Student: The target is a bacterial YdhG-like domain-containing protein: MSGKRPATVDEYIRNAPDAAQPHLRRLRAILRKVAPAAIETLKWNTPFFVEPRFLFSYSAHKAHLSFAAGADAMQAFADELAQQQTTTHFLKVGYDQPLPEDLIRRMAEYQLQQVSQRSSDSFW

The starting antibody Fv, with its heavy chain (HC) and light chain (LC) each numbered sequentially, is: VH: EVQLVQSGAEVKKPGESLKISCKGSGYTFADYSHGWVRQMPGKGLEWMGIILLRFNDIRYSPSFQGQVTISADKSITTAYLQWSSLKASDTAMYYCARDGGEDTVDYLALWGQGTLVTVSS VL: DIVMTQTPLSSPVTLGQPASISCRSSQSLENIFGINLLSWLQQRPGQPPRLLIYEASNRFSGVPDRFSGSGAGTDFTLKISRVEAEDVGVYYCMQTFQLPLTFGGGTKVEIK

This is the structural model for those sequences.
Amino acid sequence: MSGKRPATVDEYIRNAPDAAQPHLRRLRAILRKVAPAAIETLKWNTPFFVEPRFLFSYSAHKAHLSFAAGADAMQAFADELAQQQTTTHFLKVGYDQPLPEDLIRRMAEYQLQQVSQRSSDSFW
Amino acid sequence: EVQLVQSGAEVKKPGESLKISCKGSGYTFADYSHGWVRQMPGKGLEWMGIILLRFNDIRYSPSFQGQVTISADKSITTAYLQWSSLKASDTAMYYCARDGGEDTVDYLALWGQGTLVTVSS
Amino acid sequence: DIVMTQTPLSSPVTLGQPASISCRSSQSLENIFGINLLSWLQQRPGQPPRLLIYEASNRFSGVPDRFSGSGAGTDFTLKISRVEAEDVGVYYCMQTFQLPLTFGGGTKVEIK
Repeated sequence: MSGKRPATVDEYIRNAPDAAQPHLRRLRAILRKVAPAAIETLKWNTPFFVEPRFLFSYSAHKAHLSFAAGADAMQAFADELAQQQTTTHFLKVGYDQPLPEDLIRRMAEYQLQQVSQRSSDSFW
Repeated sequence: EVQLVQSGAEVKKPGESLKISCKGSGYTFADYSHGWVRQMPGKGLEWMGIILLRFNDIRYSPSFQGQVTISADKSITTAYLQWSSLKASDTAMYYCARDGGEDTVDYLALWGQGTLVTVSS
Repeated sequence: DIVMTQTPLSSPVTLGQPASISCRSSQSLENIFGINLLSWLQQRPGQPPRLLIYEASNRFSGVPDRFSGSGAGTDFTLKISRVEAEDVGVYYCMQTFQLPLTFGGGTKVEIK
């Protein structure tokens, strides 16, 4: 790991493990297409898409990435997520596994819709 | 030097309008969010709302929605708080505050000196 | 809205002695990354508030190391290890987990 905190999402990805970088770049591309008006930023040393509420985040770990698109998406896609590695908040994808691109896209689209219709002013 | 400088104290009568200002300097104003906090005499702090300039978005506390208007003018790096019709209960100190940065979670890291608003007949 | 409850309301302290201020939130302030979105502010007499602590335990730039924050979830503590005369004022906790941002009622620290 770099001993220096990245200043941009581009730098974050460049500093990630070599094995992670293809997955991270592909994930970022999918999310950019879903939410082209969102701003990419770093929060807690982690990439986020915001508009201005938090839409998505992802993080690189030694052997996997973690992706979050909100608790509502985790619940709504629970049946499909049962075939994946998950935590309460994250979809986890090993770098040696194919990125589930269609599932990720649909979860991200769902989150964007939920955030736009939400009456609550919560950032999450 | 990074700072927020607020407009001077105001003495007003009920029913009058008022617009107070908060000028930011020493940073790229449009990259930051600016919030407003009320402190009634002898009381605690109350968050009124925030303007998120990077997103052109304004969010109000439910207690202040419809009571005040938050705005900004990026060309003169100034945020505003305004009332169309002041009430005696609007007598308070009003602070502007800026977040710590676009990728930080320490909202309200930089504070203006405050603007005392007194509303009495 | 997240309700923030501070105790005590007043904390008279002998100069050089410690002070401890408690803040409780009506729901957890811990986000999905395990970060507690709780800040502490100091307001000296006649001055605007200033940020002391963010993310429950991180000292903001320029804040003396006699100030420390701790806690998680719904229970948080600000400690001043040795109160100095310049520490007189009102201390507020503030949550930044969600809008509206909300503050505790404040704790007045004074020299007895």

Tutor: All the structures and outcomes we discuss come from computation, not from laboratory measurement.

Student: The first round is LC Phe33→Asp. The phenylalanine lies against the target's Trp44, Thr46, Phe48, Phe90 and Trp124. What happens?

Tutor: The variant is expected to be a much weaker binder than the start, which remains our baseline. It cannot be placed reliably on the target, so its contacts are unknown. Probably a small, charged carboxylate is a poor substitute for a ring in such aromatic surroundings.

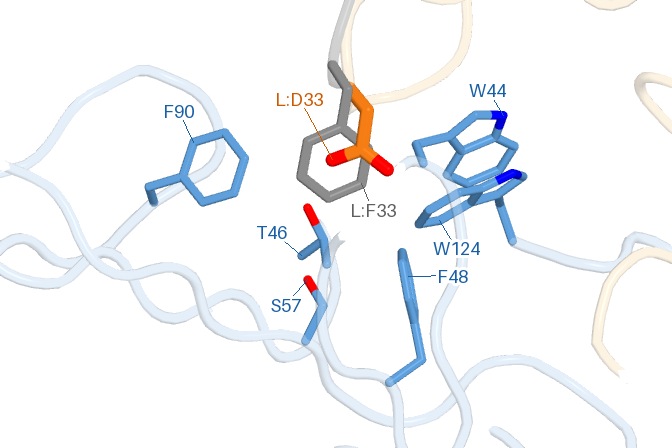
LC Phe33→Asp overlaid on the baseline pose, with the old side chain gray, the new one orange, and target residues including Trp44, Phe48, Phe90 and Trp124 blue. Each close-up shows one of several predicted models, with close polar atoms joined by dashes; the discussion ignores those that don't recur across predictions.

Student: Next door, LC Ile32 touches the target's His89, Phe90 and Trp124. What about LC Ile32→Tyr?

Tutor: That is expected to hurt badly. No dependable arrangement of the complex emerges, but I suspect the long phenol side chain does not fit a space that suits compact, branched isoleucine.

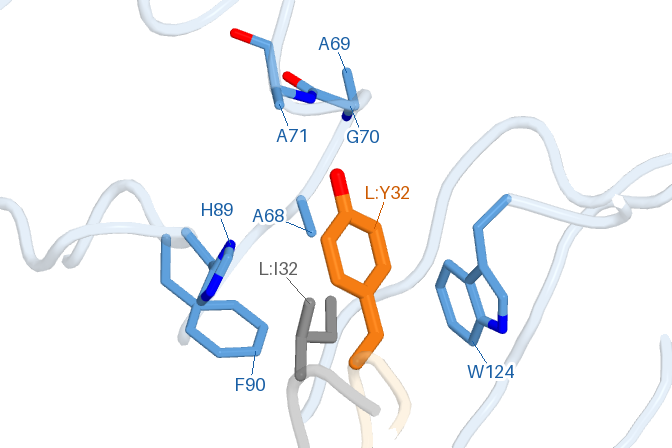
LC Ile32→Tyr superimposed on the baseline pose, near target residues including Ala68, His89, Phe90 and Trp124.

Student: LC Leu37 rests on the target's Trp44. How does LC Leu37→Ala fare?

Tutor: It is expected to be a weaker binder, and its position on the target is uncertain. Alanine's methyl group is probably too short to cover the tryptophan as leucine does.

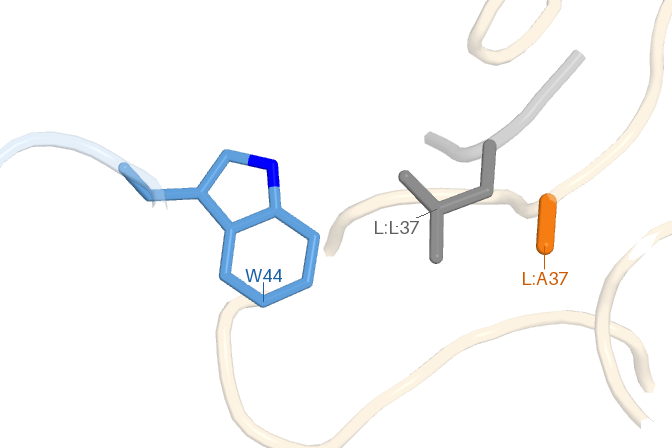
LC Leu37→Ala beside the target's Trp44.

Student: In the heavy chain, Arg54 leans on the target's Ile39. What does HC Arg54→Met do?

Tutor: The mutation is expected to hurt, and it leaves no trustworthy picture of the interface. Methionine looks like a reasonable partner for isoleucine, so arginine may contribute through its charge or reach as well as its hydrocarbon stem.

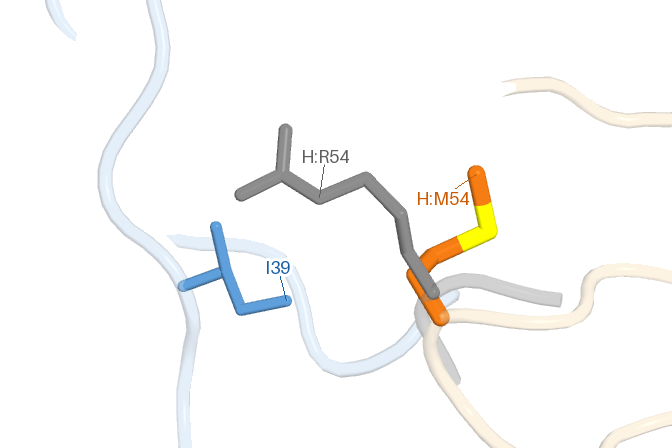
HC Arg54→Met laid over the baseline pose, beside the target's Ile39.

Student: LC Phe33→Leu changes the ring that sits among the target's Trp44, Phe48, Phe90 and Trp124. What is the prediction?

Tutor: A far weaker binder is expected, with no settled binding geometry. Since leucine and aspartate both do poorly, being hydrophobic seems insufficient here. The size and flat face of phenylalanine probably matter among those target rings.

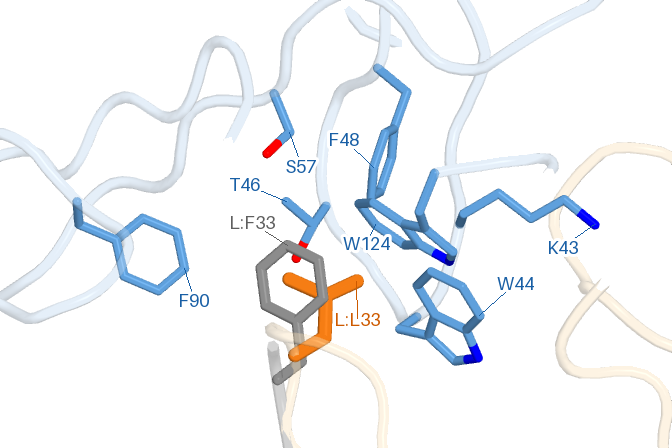
LC Phe33→Leu on the baseline pose, among target residues including Trp44, Phe48, Phe90 and Trp124.

Student: LC Asn31 contacts the target's Trp124. What follows from LC Asn31→Asp?

Tutor: It is expected to hurt, and the new contacts cannot be read with confidence. The two side chains are nearly the same shape, so the likely cost is putting a negative charge, which prefers water, beside an aromatic surface.

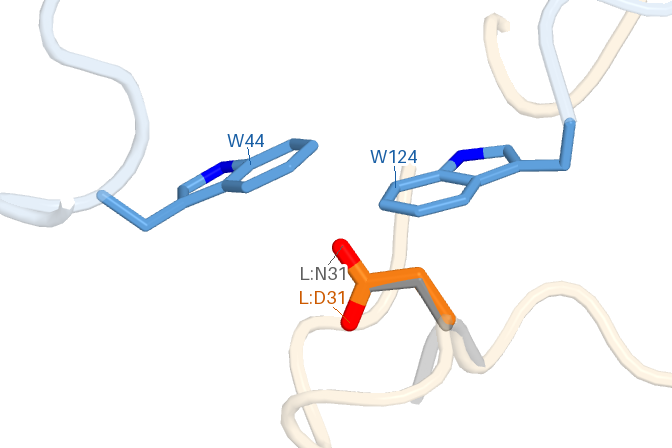
LC Asn31→Asp overlaid on the baseline pose, with the target's Trp44 and Trp124.

Student: And HC Arg54→Leu, where the arginine meets the target's Ile39?

Tutor: This variant is expected to be a weaker binder, and its placement is unclear. Neither leucine nor methionine stands in for arginine, which suggests a role for the charged tip, though the contact with the target's Ile39 does not explain it.

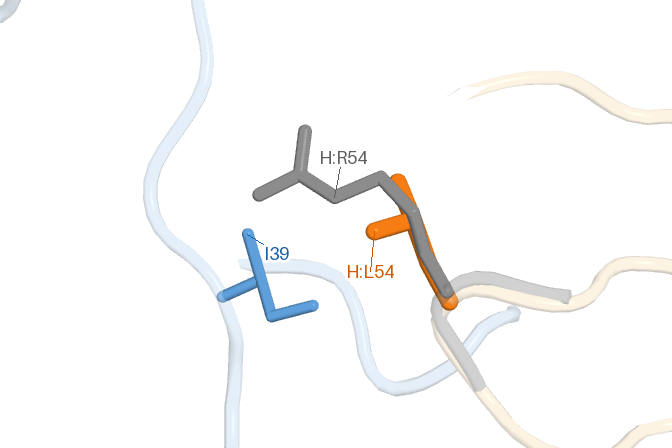
HC Arg54→Leu superimposed on the baseline pose, next to the target's Ile39.

Student: LC Ile32→Ser replaces the side chain lying against the target's His89, Phe90 and Trp124. How does that round go?

Tutor: It is expected to hurt greatly. Without a reliable structure I can only infer that small, polar serine leaves the surface poorly covered. Taken with tyrosine, it suggests that this position prefers a medium-sized hydrophobic residue.

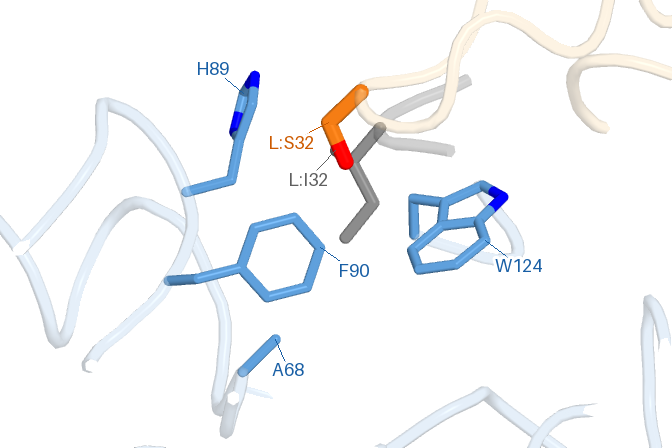
LC Ile32→Ser on the baseline pose, with the target's Ala68, His89, Phe90 and Trp124.

Student: What about LC Asn31→Ile, at the asparagine touching the target's Trp124?

Tutor: This one is expected to be a stronger binder, and it becomes the baseline. The isoleucine keeps the target's Trp124 and also reaches its Trp44. Nearby, LC Ile32 gains contact with the target's Phe48, and LC Glu55 settles against the target's Trp44. A branched, nonpolar side chain plausibly suits the edge of this aromatic patch, where charged aspartate does not.

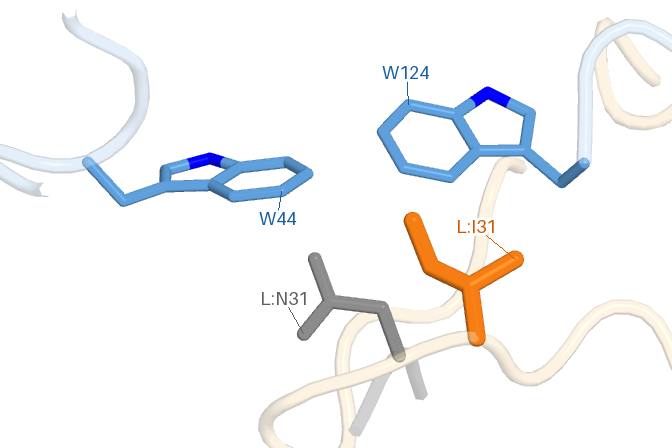
LC Asn31→Ile with the target's Trp44 and Trp124.

Student: With LC Ile31 carried forward, we have HC Phe55→Tyr. The phenylalanine touches the target's Ile39, Val50, Glu51 and Pro52. What does the hydroxyl do?

Tutor: It is expected to hurt severely, and the complex has no well-defined arrangement. The ring may sit so snugly that an added hydroxyl either clashes or is buried without a hydrogen-bond partner.

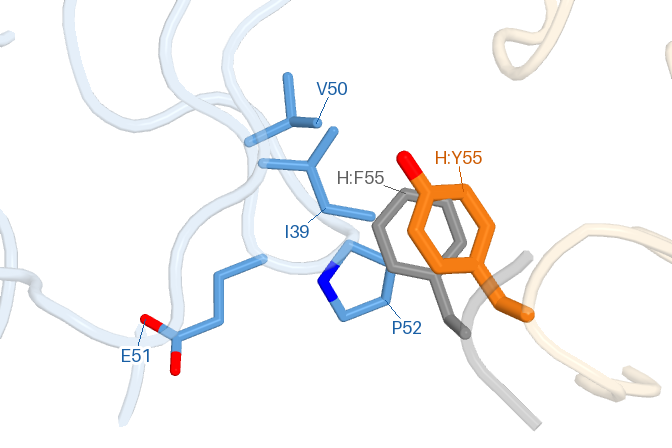
HC Phe55→Tyr with the target's Ile39, Val50, Glu51 and Pro52.

Student: And HC Phe55→Trp, against those same target residues?

Tutor: That is expected to be a much weaker binder. Tryptophan still touches the target's Ile39 and Pro52 but loses its Val50 and Glu51. Elsewhere, HC Asp103 loses its hydrogen bond and packing with the target's Thr41, and HC Asp106 no longer rests on the target's Lys43. The larger ring probably seats differently and shifts the neighboring heavy-chain loop.

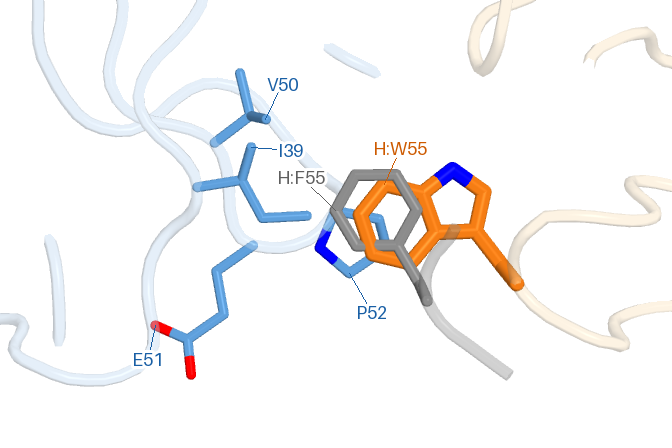
HC Phe55→Trp beside the target's Ile39, Val50, Glu51 and Pro52.

Student: LC Thr96 only grazes the target's Phe123. What comes of LC Thr96→Tyr?

Tutor: The mutation is expected to hurt. Tyrosine finds no consistent partner on the target, and the packing of HC Asp106 against the target's Lys43 is lost. The extra bulk may disturb the antibody's own loops while adding nothing to the interface.

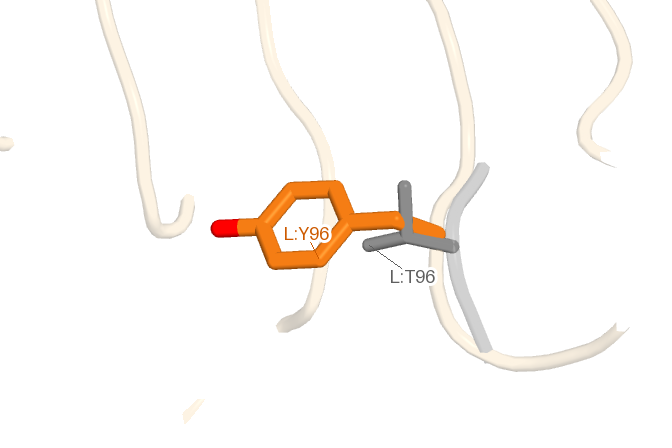
LC Thr96→Tyr, with no target residue near enough to be drawn.

Student: HC Phe55→Leu puts an aliphatic side chain where the ring meets the target's Ile39, Val50, Glu51 and Pro52. What is the result?

Tutor: A far weaker binder is expected, with no credible placement on the target. Leucine, tyrosine and tryptophan all cost a great deal, so this site appears to need the particular shape of an unsubstituted phenyl ring.

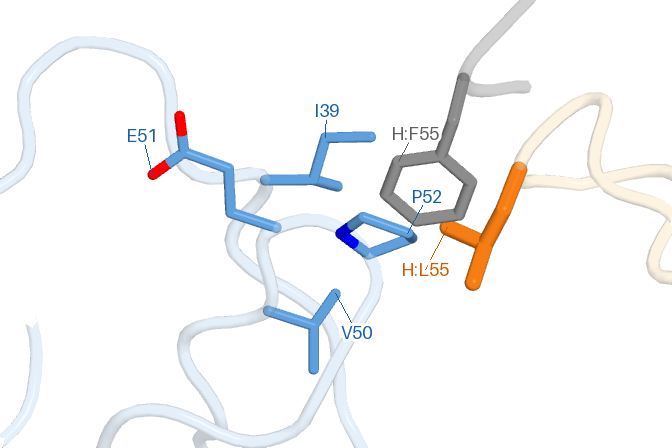
HC Phe55→Leu near the target's Ile39, Val50, Glu51 and Pro52.

Student: LC Leu99 lies against the target's Asp121 and Phe123, and its backbone hydrogen-bonds to that aspartate's backbone. How about LC Leu99→Tyr?

Tutor: It is expected to hurt. Those local contacts survive, and HC Val105 gains one with the target's Trp44. However, HC Asp103 loses its hydrogen bond and packing with the target's Thr41, and HC Thr104 loses a hydrogen bond to the target's Lys43. The cost seems to fall across the interface from the mutation.

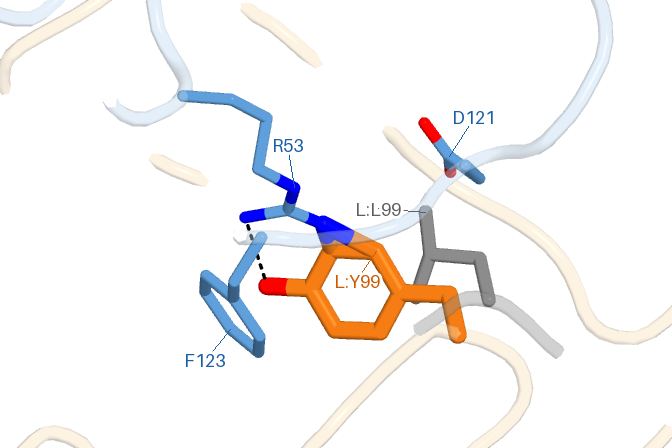
LC Leu99→Tyr with the target's Arg53, Asp121 and Phe123.

Student: What does LC Leu99→Lys do at that same spot by the target's Asp121 and Phe123?

Tutor: The variant is expected to be a weaker binder. Lysine keeps the backbone hydrogen bond and packing with the target's Asp121, but forms no salt bridge and loses the target's Phe123. HC Asp103 again parts from the target's Thr41. Both replacements keep the backbone bond, so leucine's advantage may lie in how its side chain helps seat the antibody.

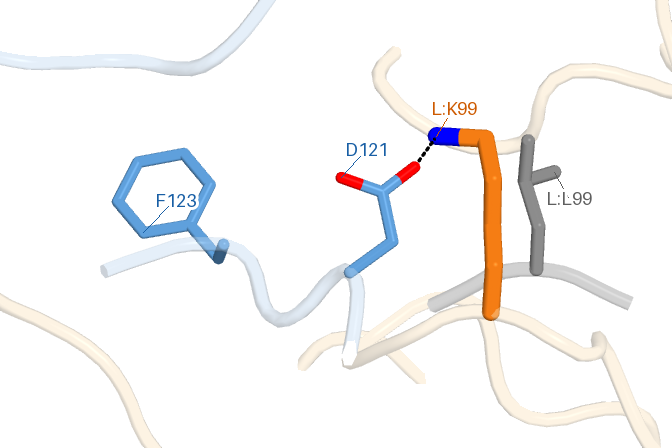
LC Leu99→Lys with the target's Asp121 and Phe123.

Student: In the baseline, HC Asp103 touches and hydrogen-bonds to the target's Thr41. What happens with HC Asp103→Tyr?

Tutor: This is expected to help, and the variant becomes the baseline. Tyrosine gives up the hydrogen bond but stays against the target's Thr41 and extends to its Ile39. Covering that nonpolar side chain is probably worth more than the bond, especially as aspartate is costly to take out of water.

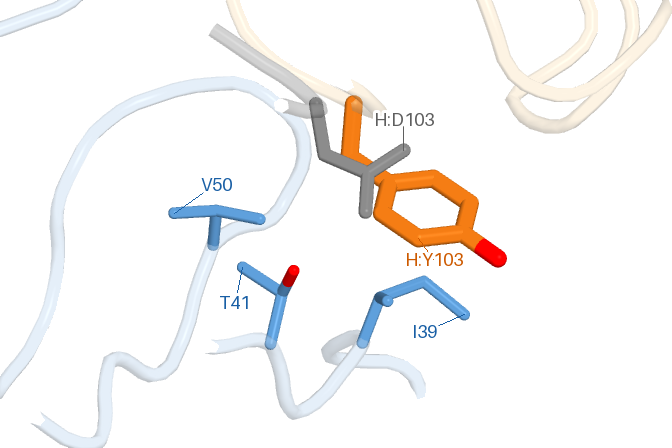
HC Asp103→Tyr with the target's Ile39, Thr41 and Val50.

Student: With HC Tyr103 in place, LC Ile31→Asn restores the starting residue where isoleucine touches the target's Trp44 and Trp124. How does it compare?

Tutor: It is expected to be a stronger binder, and it is kept. Asparagine touches only the target's Trp124, and LC Ile32 loses the target's Phe48, while HC Asp57 gains contact with the target's Pro52. These contacts do not readily explain the gain, given that the opposite mutation is also favored earlier. The preference may depend on HC Tyr103, or may partly reflect variability in the predictions.

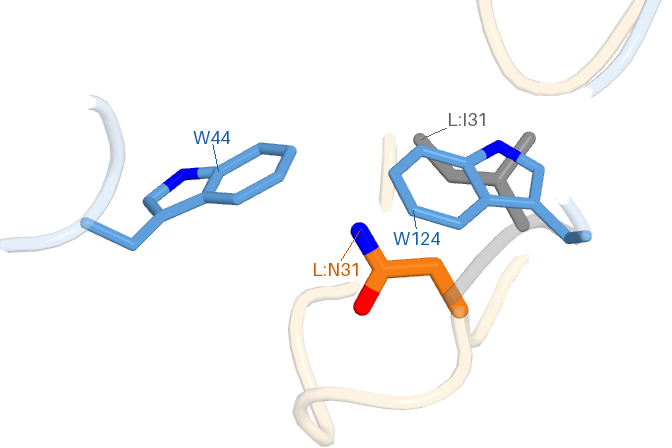
LC Ile31→Asn beside the target's Trp44 and Trp124.

Student: Which design comes out best overall?

Tutor: The one from that round: VH: EVQLVQSGAEVKKPGESLKISCKGSGYTFADYSHGWVRQMPGKGLEWMGIILLRFNDIRYSPSFQGQVTISADKSITTAYLQWSSLKASDTAMYYCARDGGEYTVDYLALWGQGTLVTVSS VL: DIVMTQTPLSSPVTLGQPASISCRSSQSLENIFGINLLSWLQQRPGQPPRLLIYEASNRFSGVPDRFSGSGAGTDFTLKISRVEAEDVGVYYCMQTFQLPLTFGGGTKVEIK

It is expected to be a much stronger binder than the start, and its interface is predicted with confidence. The mutations at LC position 31 cancel, leaving HC Asp103→Tyr as the only difference.

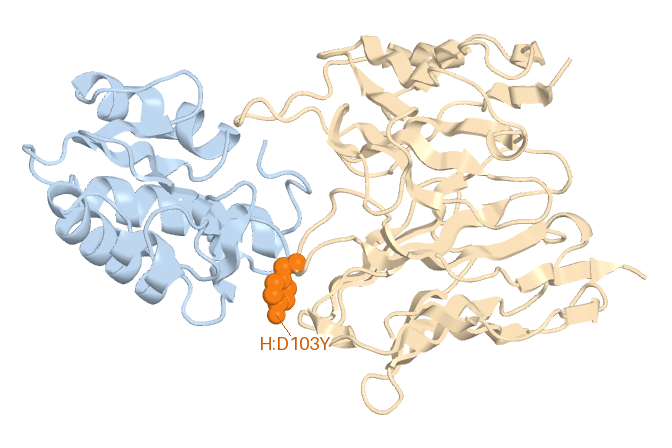
The whole final complex, with the target pale blue, the binder pale orange and the side chain from HC Asp103→Tyr as orange spheres.

Student: So what does this target want from a binder?

Tutor: The predictions favor closely fitted cover for two largely nonpolar patches. The light chain takes the aromatic one. In the final model, the ring of LC Phe33 meets the target's Trp44, Phe48, Phe90 and Trp124, and medium-sized, branched LC Ile32 meets the target's His89 and Phe90. LC Ile35 and LC Leu37 add aliphatic cover for the target's Trp44 and Trp124, respectively. LC position 31 accepts uncharged asparagine or isoleucine, with asparagine preferred alongside HC Tyr103.

The heavy chain takes the patch around the target's Ile39, Val50 and Pro52. Here the predictions favor phenylalanine at HC 55, tyrosine over aspartate at HC 103, and arginine at HC 54. The model also shows salt bridges from HC Asp57 to the target's Arg53 and from HC Asp106 to its Lys43, and a hydrogen bond from LC Glu55 to its Trp44, though no round tests these directly.

The predictions weigh most heavily against replacing LC Ile32, LC Phe33 or HC Phe55, where even similar side chains do poorly in place of the phenylalanines. They also favor keeping leucine at LC 37 and LC 99, and avoiding negative charge at LC 31, a bulky ring at LC 96 and purely hydrophobic substitutes for HC Arg54.